The starting design is a nanobody modelled against a DUF4288 domain-containing protein from Gammaproteobacteria. It sits with its CDR2 along the edge of a target strand, between an acidic loop and nearby helices. All the structures here, and every reported gain or loss in binding, are computed estimates rather than measurements.

Target: MSNLMAVLLNGIAQLEYDRHDDLPIFHVAYLRKMDKKMDGGITLGDEKIDNPDKDQRAKFVAATLYAAMKDDNLSLSQACTTWLAENLPELKQVKFNDTEGEVEIDLVFDEDYIKQQTVNFPGIDLNK

Starting nanobody: EVQLVESGGGLVQAGGSLRLSCVASGITLGNNPNAWYRQPPGNERDWVATIKGRVKTWADSVKGRFTVSRDNAKNTLYLQMNSLEPEDTATYYCWDGRYDIWGQGTLVTVSS

In silico complex, binder last:
């Protein structure tokens, strides 16, 4: 069963997560560290939430992923992607759409990510 | 005695495909972050693609064309390169992020 999850920025895939691959022990341990940090509370927007539930954690991790991607923090991006994919096993796409400093985050559970077919453009010569 | 050995480079026409291999010895790739980098002639070494756990990432310049993968049974990292362009001409290097070791490189030349 191929269960690719993808993270998209303005319709363009940035990260892929393949649930068929091995999940290393180090990555499992890091997920527990992330949850332990969130046990101490999180901030969503301007609101402090002392005992976040899974849905609130997912929103926080998705926002953290967006910021990590914009900062080119690959390690944090990979950790956040792993957390979302493992804690939300039916999650298929994480879509970020940003415009002028505002971002919309869409967690998609009902539509599979389809990896685009790689196409070779036979040499289209517009000057012939 | 620890080494990464790249292979699979060569000359290919634009639009063609190549698969690069990187065989590790003296270490186990397993859980390590692994990546491909490339150095175009006369330029700095640029990141191409990374595999860490179940997560794969790639540089914008190779999006949709290159796929990184790993076969732990063979202790080998792969880079599948499709729809090659002349700008992809470079020496390609394998990297293991746990031990910060590099291979010797394999040259890929893409002709028009």
């Amino acid at each position: 069963m191929s269960n690719l999850m993808a993270v998209l920025l303005n319709g363009i895939a940035q990260l892929e997560y393949d649930r068929h691959d091995d999940l290393p022990i180090f990555h499992v341990a890091y997920l527990r560290k992330m949850d332990k940090k969130m046990d101490g509370g999180i901030t969503l927007g301007d609101e402090k939430i002392d005992n976040p539930d899974k849905d609130q954690r997912a929103k926080f991790v998705a926002a953290t992923l967006y910021a990590a991607m914009k900062d080119d923090n690959l390690s944090l991006s990979q950790a956040c992607t792993t957390w979302l994919a493992e804690n939300l096993p039916e999650l298929k796409q994480v879509k970020f759409n940003d415009t002028e400093g505002e971002v919309e985050i869409d967690l998609v559970f009902d539509e599979d990510y389809i990896k685009q077919q790689t196409v070779n453009f036979p040499g289209i010569d517009l000057n012939k | 005695e620890v080494q990464l050995v790249e292979s699979g480079g060569g000359l290919v026409q634009a639009g063609g495909s190549l698969r690069l291999s990187c065989v590790a010895s003296g270490i186990t790739l397993g859980n390590n972050p692994n990546a491909w980098y490339r150095q175009p002639p006369g330029n700095e070494r640029d990141w191409v693609a990374t595999i860490k756990g179940r997560v794969k990432t790639w540089a914008d310049s190779v999006k949709g064309r290159f796929t990184v993968s790993r076969d732990n049974a063979k202790n080998t990292l792969y880079l599948q390169m499709n729809s090659l362009e002349p700008e992809d001409t470079a020496t390609y290097y394998c990297w293991d992020g746990r031990y910060d070791i590099w291979g010797q490189g394999t040259l890929v030349t893409v002709s028009s």

Numbering is sequential along each chain, not by an antibody scheme. In CDR2, the backbones of R54 and K56 hydrogen-bond to those of target D18 and E16, while V55, T57 and W58 lie against the same strand and K52 reaches the helices. CDR1 meets target P24 through N31, and framework K63 rests on target I12. Each mutant is built on, and compared with, the best design so far, called the reference.

The first mutant is N31→K + V55→Q. N31 touches target P24, and V55 nestles among target L15, Y17, Q78 and T81. It scores below the starting design, which remains the reference. No reliable pose emerges, though a longer, polar glutamine may suit the leucine and tyrosine less well than valine.

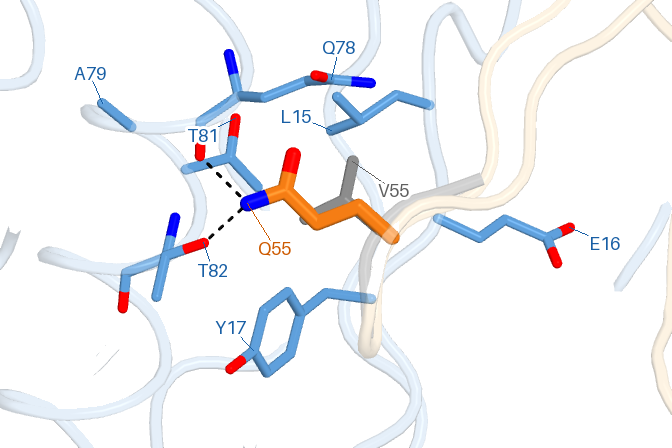
V55→Q near target L15, Y17, Q78 and T81, with the old side chain gray, the new one orange and target residues blue, as in all close-ups. In every panel, a dashed line is a polar contact in that particular model; only those that persist from model to model count as bonds in the text.

In N34→L + W58→F, the CDR1 asparagine has no steady target contact, while the tryptophan covers the target strand from A13 to E16. This mutant is predicted to bind more tightly and becomes the reference. L34 also makes no steady contact, and F58 touches only E16. The pose shifts: K52 trades target Q78 for F26, R54 gains H27, K56 packs against E16, and V55 leaves T81. Perhaps the smaller ring lets CDR2 settle better, but either change could be responsible.

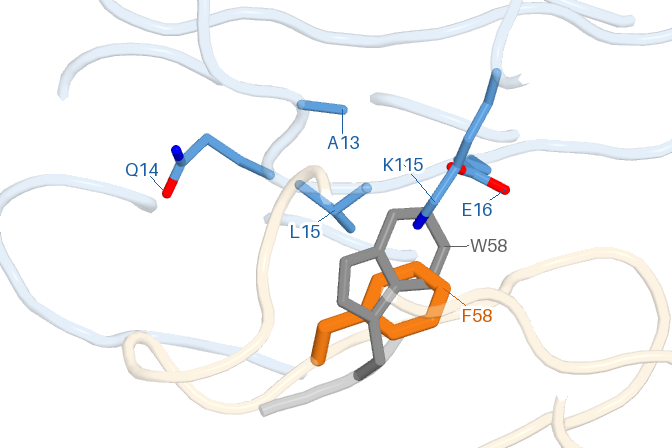
W58→F beside target A13, Q14, L15 and E16.

F58→W + R98→L restores the tryptophan where phenylalanine touches target E16, and replaces a CDR3 arginine with no regular partner on the target. The pair is expected to reduce affinity and is dropped. The complex cannot be placed with confidence, although the loss fits a preference for the smaller ring.

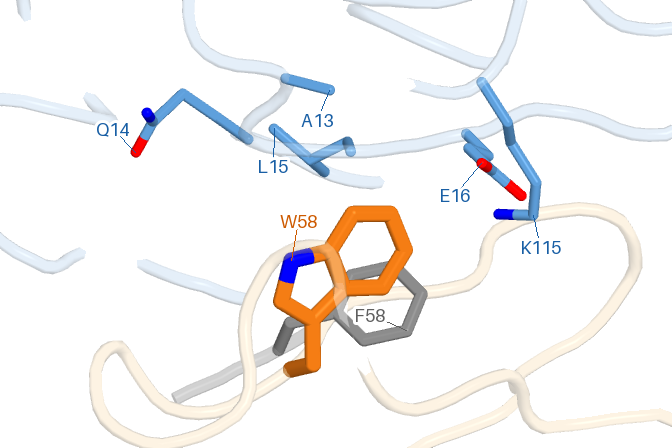
F58→W alongside target A13 to E16.

Next comes N31→T + K52→D, where the old side chains rest on target P24 and F26, respectively. Together they are predicted to boost binding, and both are carried forward. T31 touches target D22 as well as P24, and D52 hydrogen-bonds to target H27, which R54 no longer contacts. A short carboxylate is a plausible partner for histidine, though threonine's extra packing may contribute too.

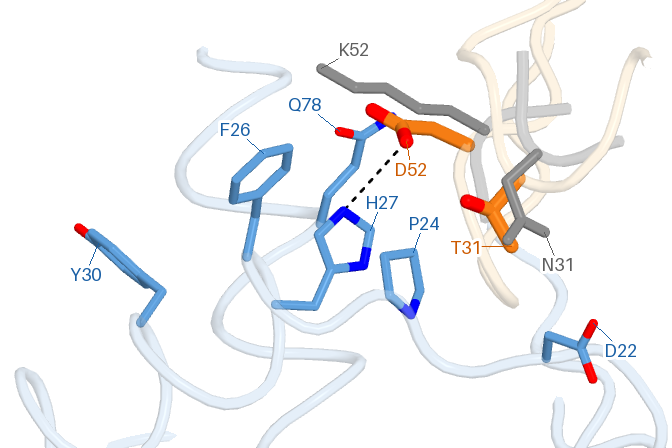
K52→D and N31→T with target D22, P24, F26 and H27.

T31→V + G53→E alters the threonine on target D22 and P24, and a CDR2 glycine that just grazes target D21, D22, P24 and H27. The mutant scores far below the reference, with no dependable pose. Glutamate would bring bulk and negative charge close to two aspartates, and valine removes a hydroxyl; either could hurt.

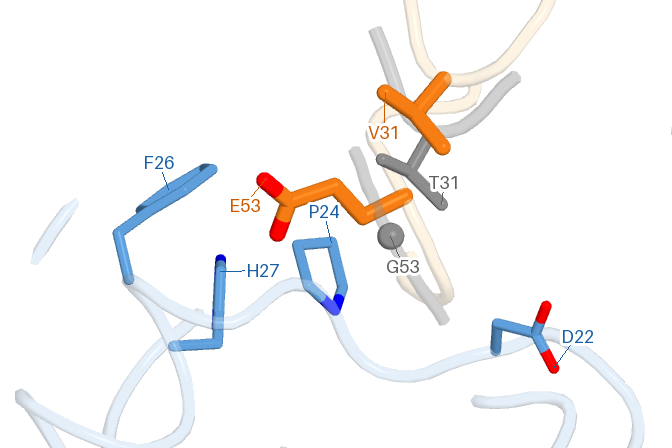
G53→E and T31→V near target D22, P24 and H27.

With P33→V + K56→H, the CDR1 proline has no lasting target contact, while the lysine pairs with and packs on target E16, close to target K115. The combination is expected to enhance affinity and becomes the reference. H56 keeps both the backbone hydrogen bond and the packing, and a mostly neutral histidine probably eases repulsion from K115. V33 has no steady contact either, but could act through loop shape.

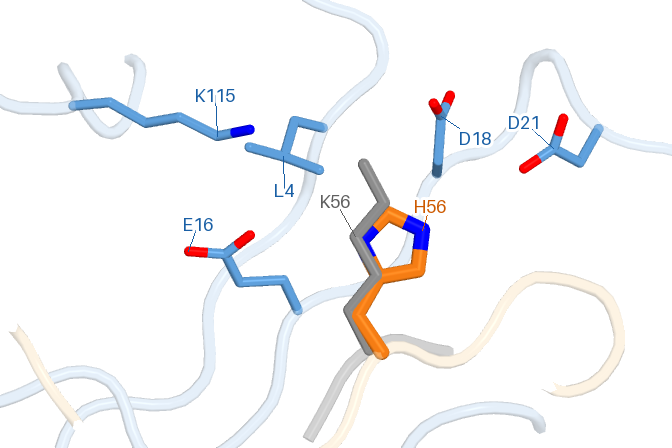
K56→H among target E16, D18 and K115.

R54→Y + T57→W involves two CDR2 residues. The arginine lies against target Y17 to R19 and D21 to L23, hydrogen-bonds to the backbones of D18 and D21, and forms a salt bridge with E86; the threonine now touches target L15, L74 and Q78. Predicted binding is much weaker, and no convincing pose results. Tyrosine cannot make the salt bridge, and tryptophan may be too large between strand and helix.

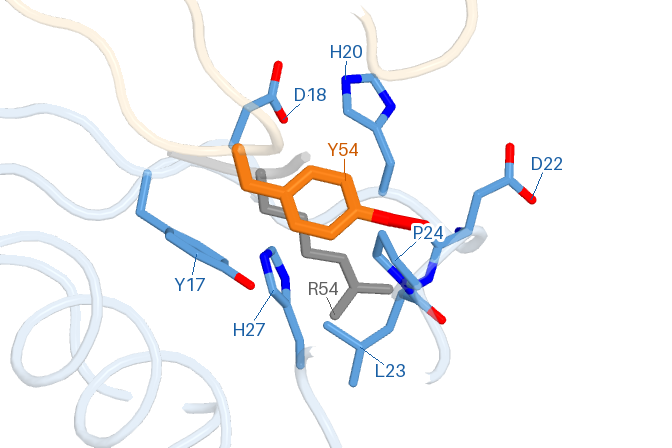
R54→Y with target Y17, D18, D22 and L23.

Both residues replaced in H56→Y + F58→K lean on target E16. This pair is predicted to diminish binding sharply. Y56 keeps the E16 contacts and adds a hydrogen bond to target D21, but K58 hardly reaches E16, the pose moves, and T31 loses target D22. Putting a lysine near a glutamate apparently does not make up for the lost ring packing.

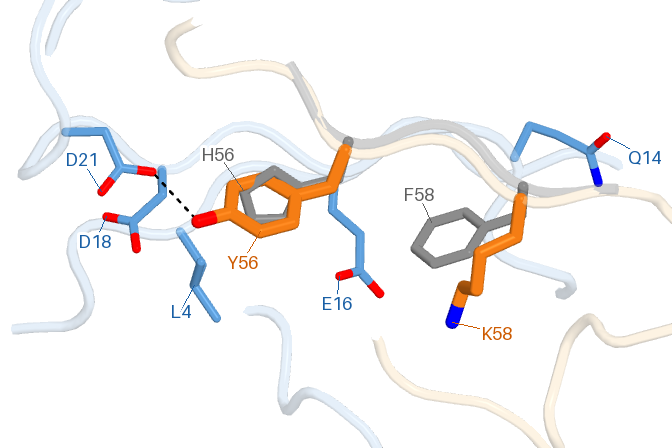
H56→Y and F58→K around target Q14, E16, D18 and D21.

D52→N + G53→S changes the aspartate bonded to target H27 and the neighbouring glycine that skims the acidic loop. The result scores well below the reference. N52 bonds to target Q78 instead. S53 packs on target P24 and H27 and bonds to the D22 backbone, while R54 adds a bond to the R19 backbone. These gains do not explain the drop, which may reflect the lost aspartate–histidine pairing or a backbone conformation that needs glycine.

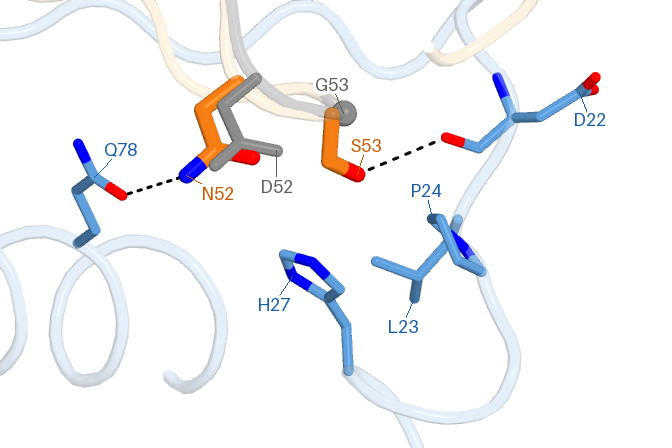
G53→S and D52→N beside target D22, P24, H27 and Q78.

R54→F + F58→H replaces the arginine bridging to target E86 and the ring on target E16. A large reduction in affinity is expected, and the pose is uncertain. Phenylalanine offers neither charge nor side-chain hydrogen bonds to the acidic surroundings, a likely cost whatever histidine does.

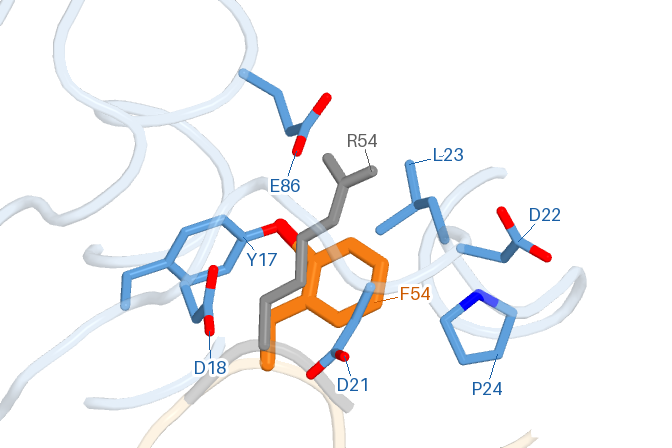
R54→F among target Y17, D21, D22, L23 and E86.

In R54→L + T57→L, leucines take the places of the arginine in the target's acidic loop and the threonine against target L15, L74 and Q78. The mutant is predicted to bind far more weakly and gives no trustworthy pose. Leucine might suit the neighbours of position 57, but any benefit is probably swamped by losing the arginine.

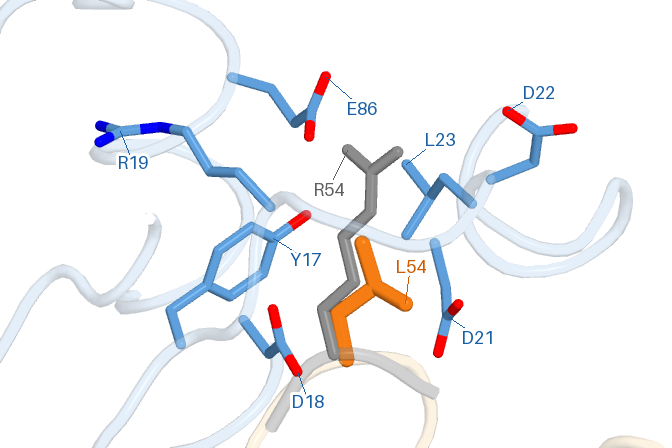
R54→L near target D18, D21, L23 and E86.

G53→K + V55→I enlarges the glycine by the target loop and the valine that now touches target Y17 and Q78. It scores far below the reference. K53 reaches target F26 and I55 adds T81, but the pose shifts. D52 loses its bond to target H27, T31 moves from target D22 to L23, and R54 gives up packing on target D18 while gaining hydrogen bonds to the D18 and R19 backbones. The added bulk seems to displace CDR2.

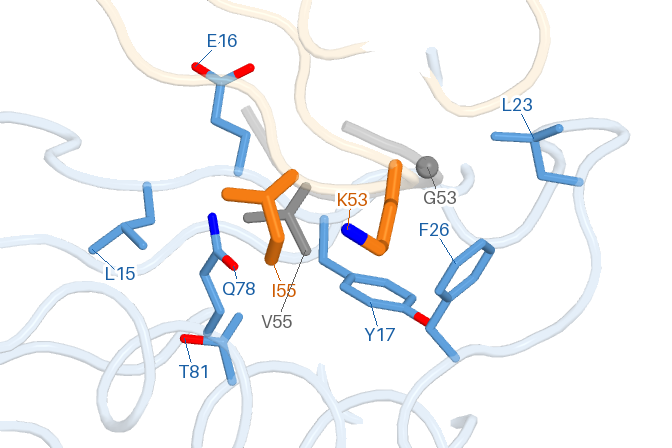
V55→I and G53→K with target Y17, F26, Q78 and T81.

T31→S + F58→W trims the threonine on target D22 and expands the ring on target E16. The changes are predicted to diminish binding. S31 only brushes target P24, while W58 again spans target A13 to E16. Broader coverage of the strand does not secure a gain, and the lost threonine packing may matter as well.

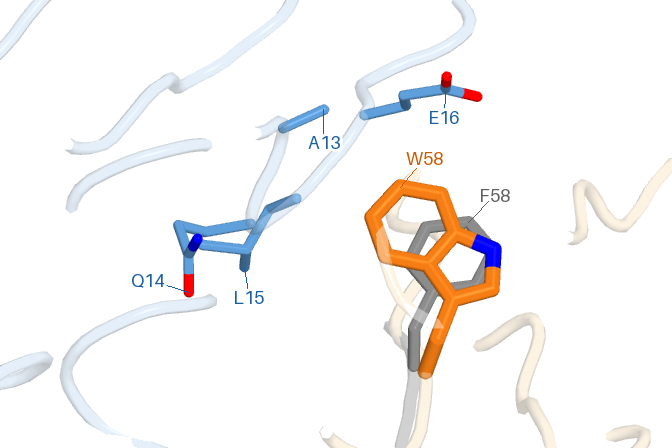
F58→W against target A13, Q14, L15 and E16.

R54→I + V55→Y swaps out the arginine paired with target E86 and the valine on target Y17 and Q78. Affinity is expected to fall steeply. There is no settled pose to inspect, but isoleucine lacks arginine's reach and charge, and tyrosine may crowd the helix.

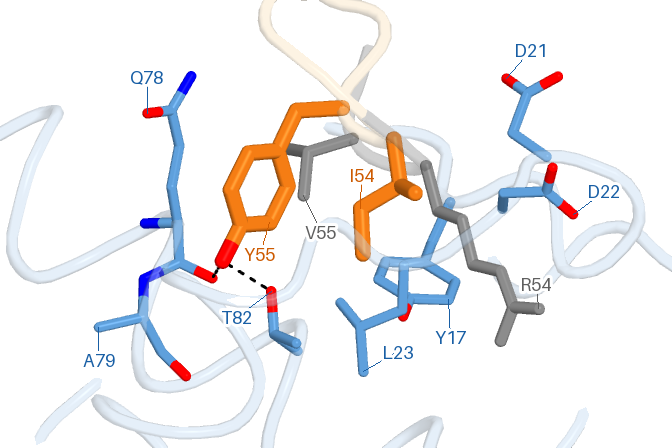
R54→I and V55→Y near target Y17, D21, L23 and Q78.

G53→S + F58→Y adds hydroxyl-bearing side chains where glycine grazes the target loop and phenylalanine rests on target E16. This mutant is predicted to bind much more weakly. Y58 packs on and hydrogen-bonds to E16, S53 presses on target H27, and V55 gains target L15. In the shifted pose, however, D52 loses H27 and T57 loses L74. Even serine may intrude on the aspartate–histidine pairing.

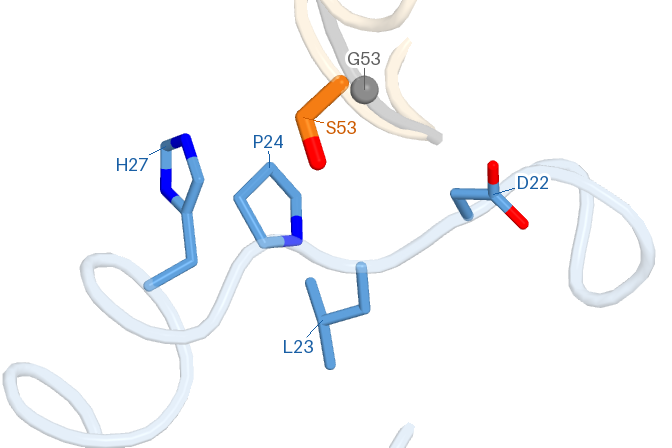
G53→S beside target D22, P24 and H27.

G53→H + R54→L changes the adjacent glycine and arginine that face target D21 and D22. The score falls far below the reference's, without a credible pose. The pair probably combines crowding at position 53 with loss of the salt bridge to target E86.

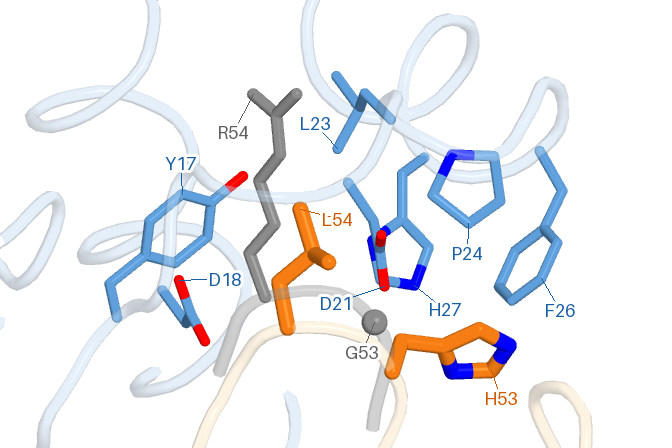
R54→L and G53→H among target Y17, D21, P24 and H27.

In D52→R + V55→T, the old residues bond to target H27 and pack on target Y17 and Q78, respectively. The changes are expected to reduce affinity greatly, and the binding mode is unresolved. Arginine restores a long positive side chain where lysine once stood, and threonine makes a nonpolar contact more polar; both may be unfavourable.

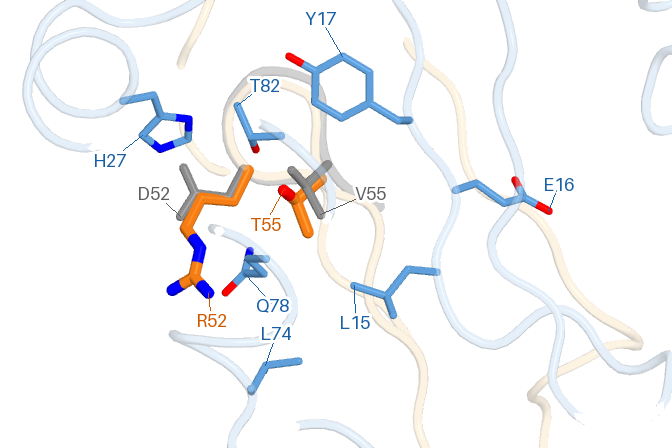
D52→R and V55→T, laid onto the reference's pose, near target Y17, H27 and Q78.

R54→Y + V55→L replaces the arginine along the target's acidic loop and the valine against target Y17 and Q78. Binding is predicted to be greatly diminished, again with no reliable pose. Every mutant lacking R54 behaves this way, which points to the arginine, although it is never changed alone.

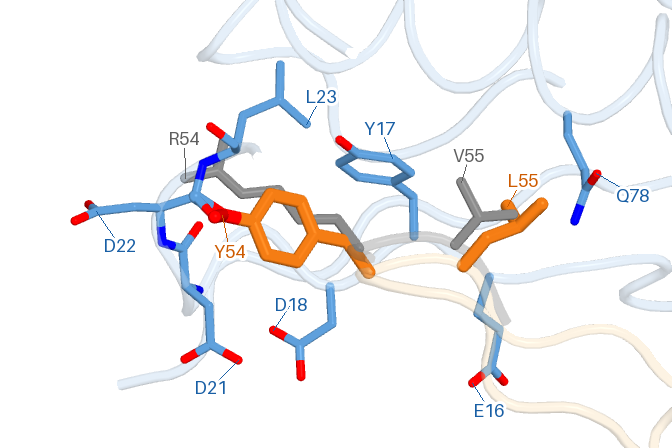
R54→Y and V55→L with target Y17, D18, D21 and Q78.

The best design overall carries N31→T + P33→V + N34→L + K52→D + K56→H + W58→F and is predicted to bind far more tightly than the start. Its modelled interface is only moderately confident. Besides the loop contacts, framework K63 and S17 hydrogen-bond to target Q14 and T118, and framework T67 and Q80 touch target K115 and Q117.

Final nanobody: EVQLVESGGGLVQAGGSLRLSCVASGITLGTNVLAWYRQPPGNERDWVATIDGRVHTFADSVKGRFTVSRDNAKNTLYLQMNSLEPEDTATYYCWDGRYDIWGQGTLVTVSS

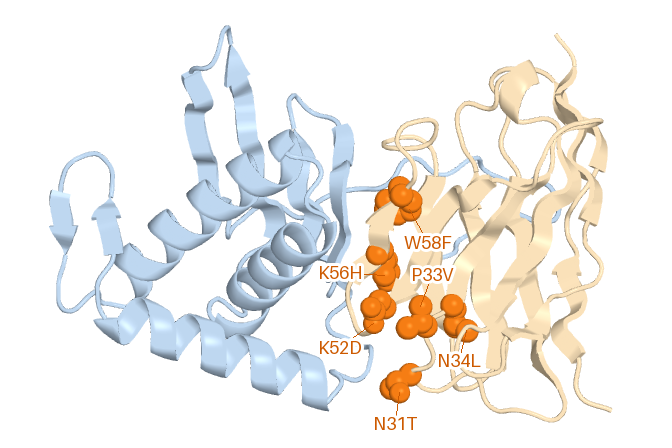
The final complex, with the target pale blue, the nanobody pale orange and side chains that differ from the start as orange spheres.

For this target, the predictions favor a CDR2 that pairs its backbone with target E16 and D18 and presents arginine at 54 to the acidic loop and E86. Around it they favor aspartate at 52 for target H27, glycine at 53, and compact valine and threonine at 55 and 57 against the strand and helix. Histidine at 56 and phenylalanine at 58 suit target E16, and threonine at 31 suits target D22. Because all changes come in pairs, these preferences are inferences, especially for V33 and L34, which have no steady target contact. The predictions argue against an uncharged residue at 54, any side chain at 53, positive charge at 52 or 56, and a larger or more polar residue at 58. They also caution against chasing extra contacts that move CDR2 from its seat.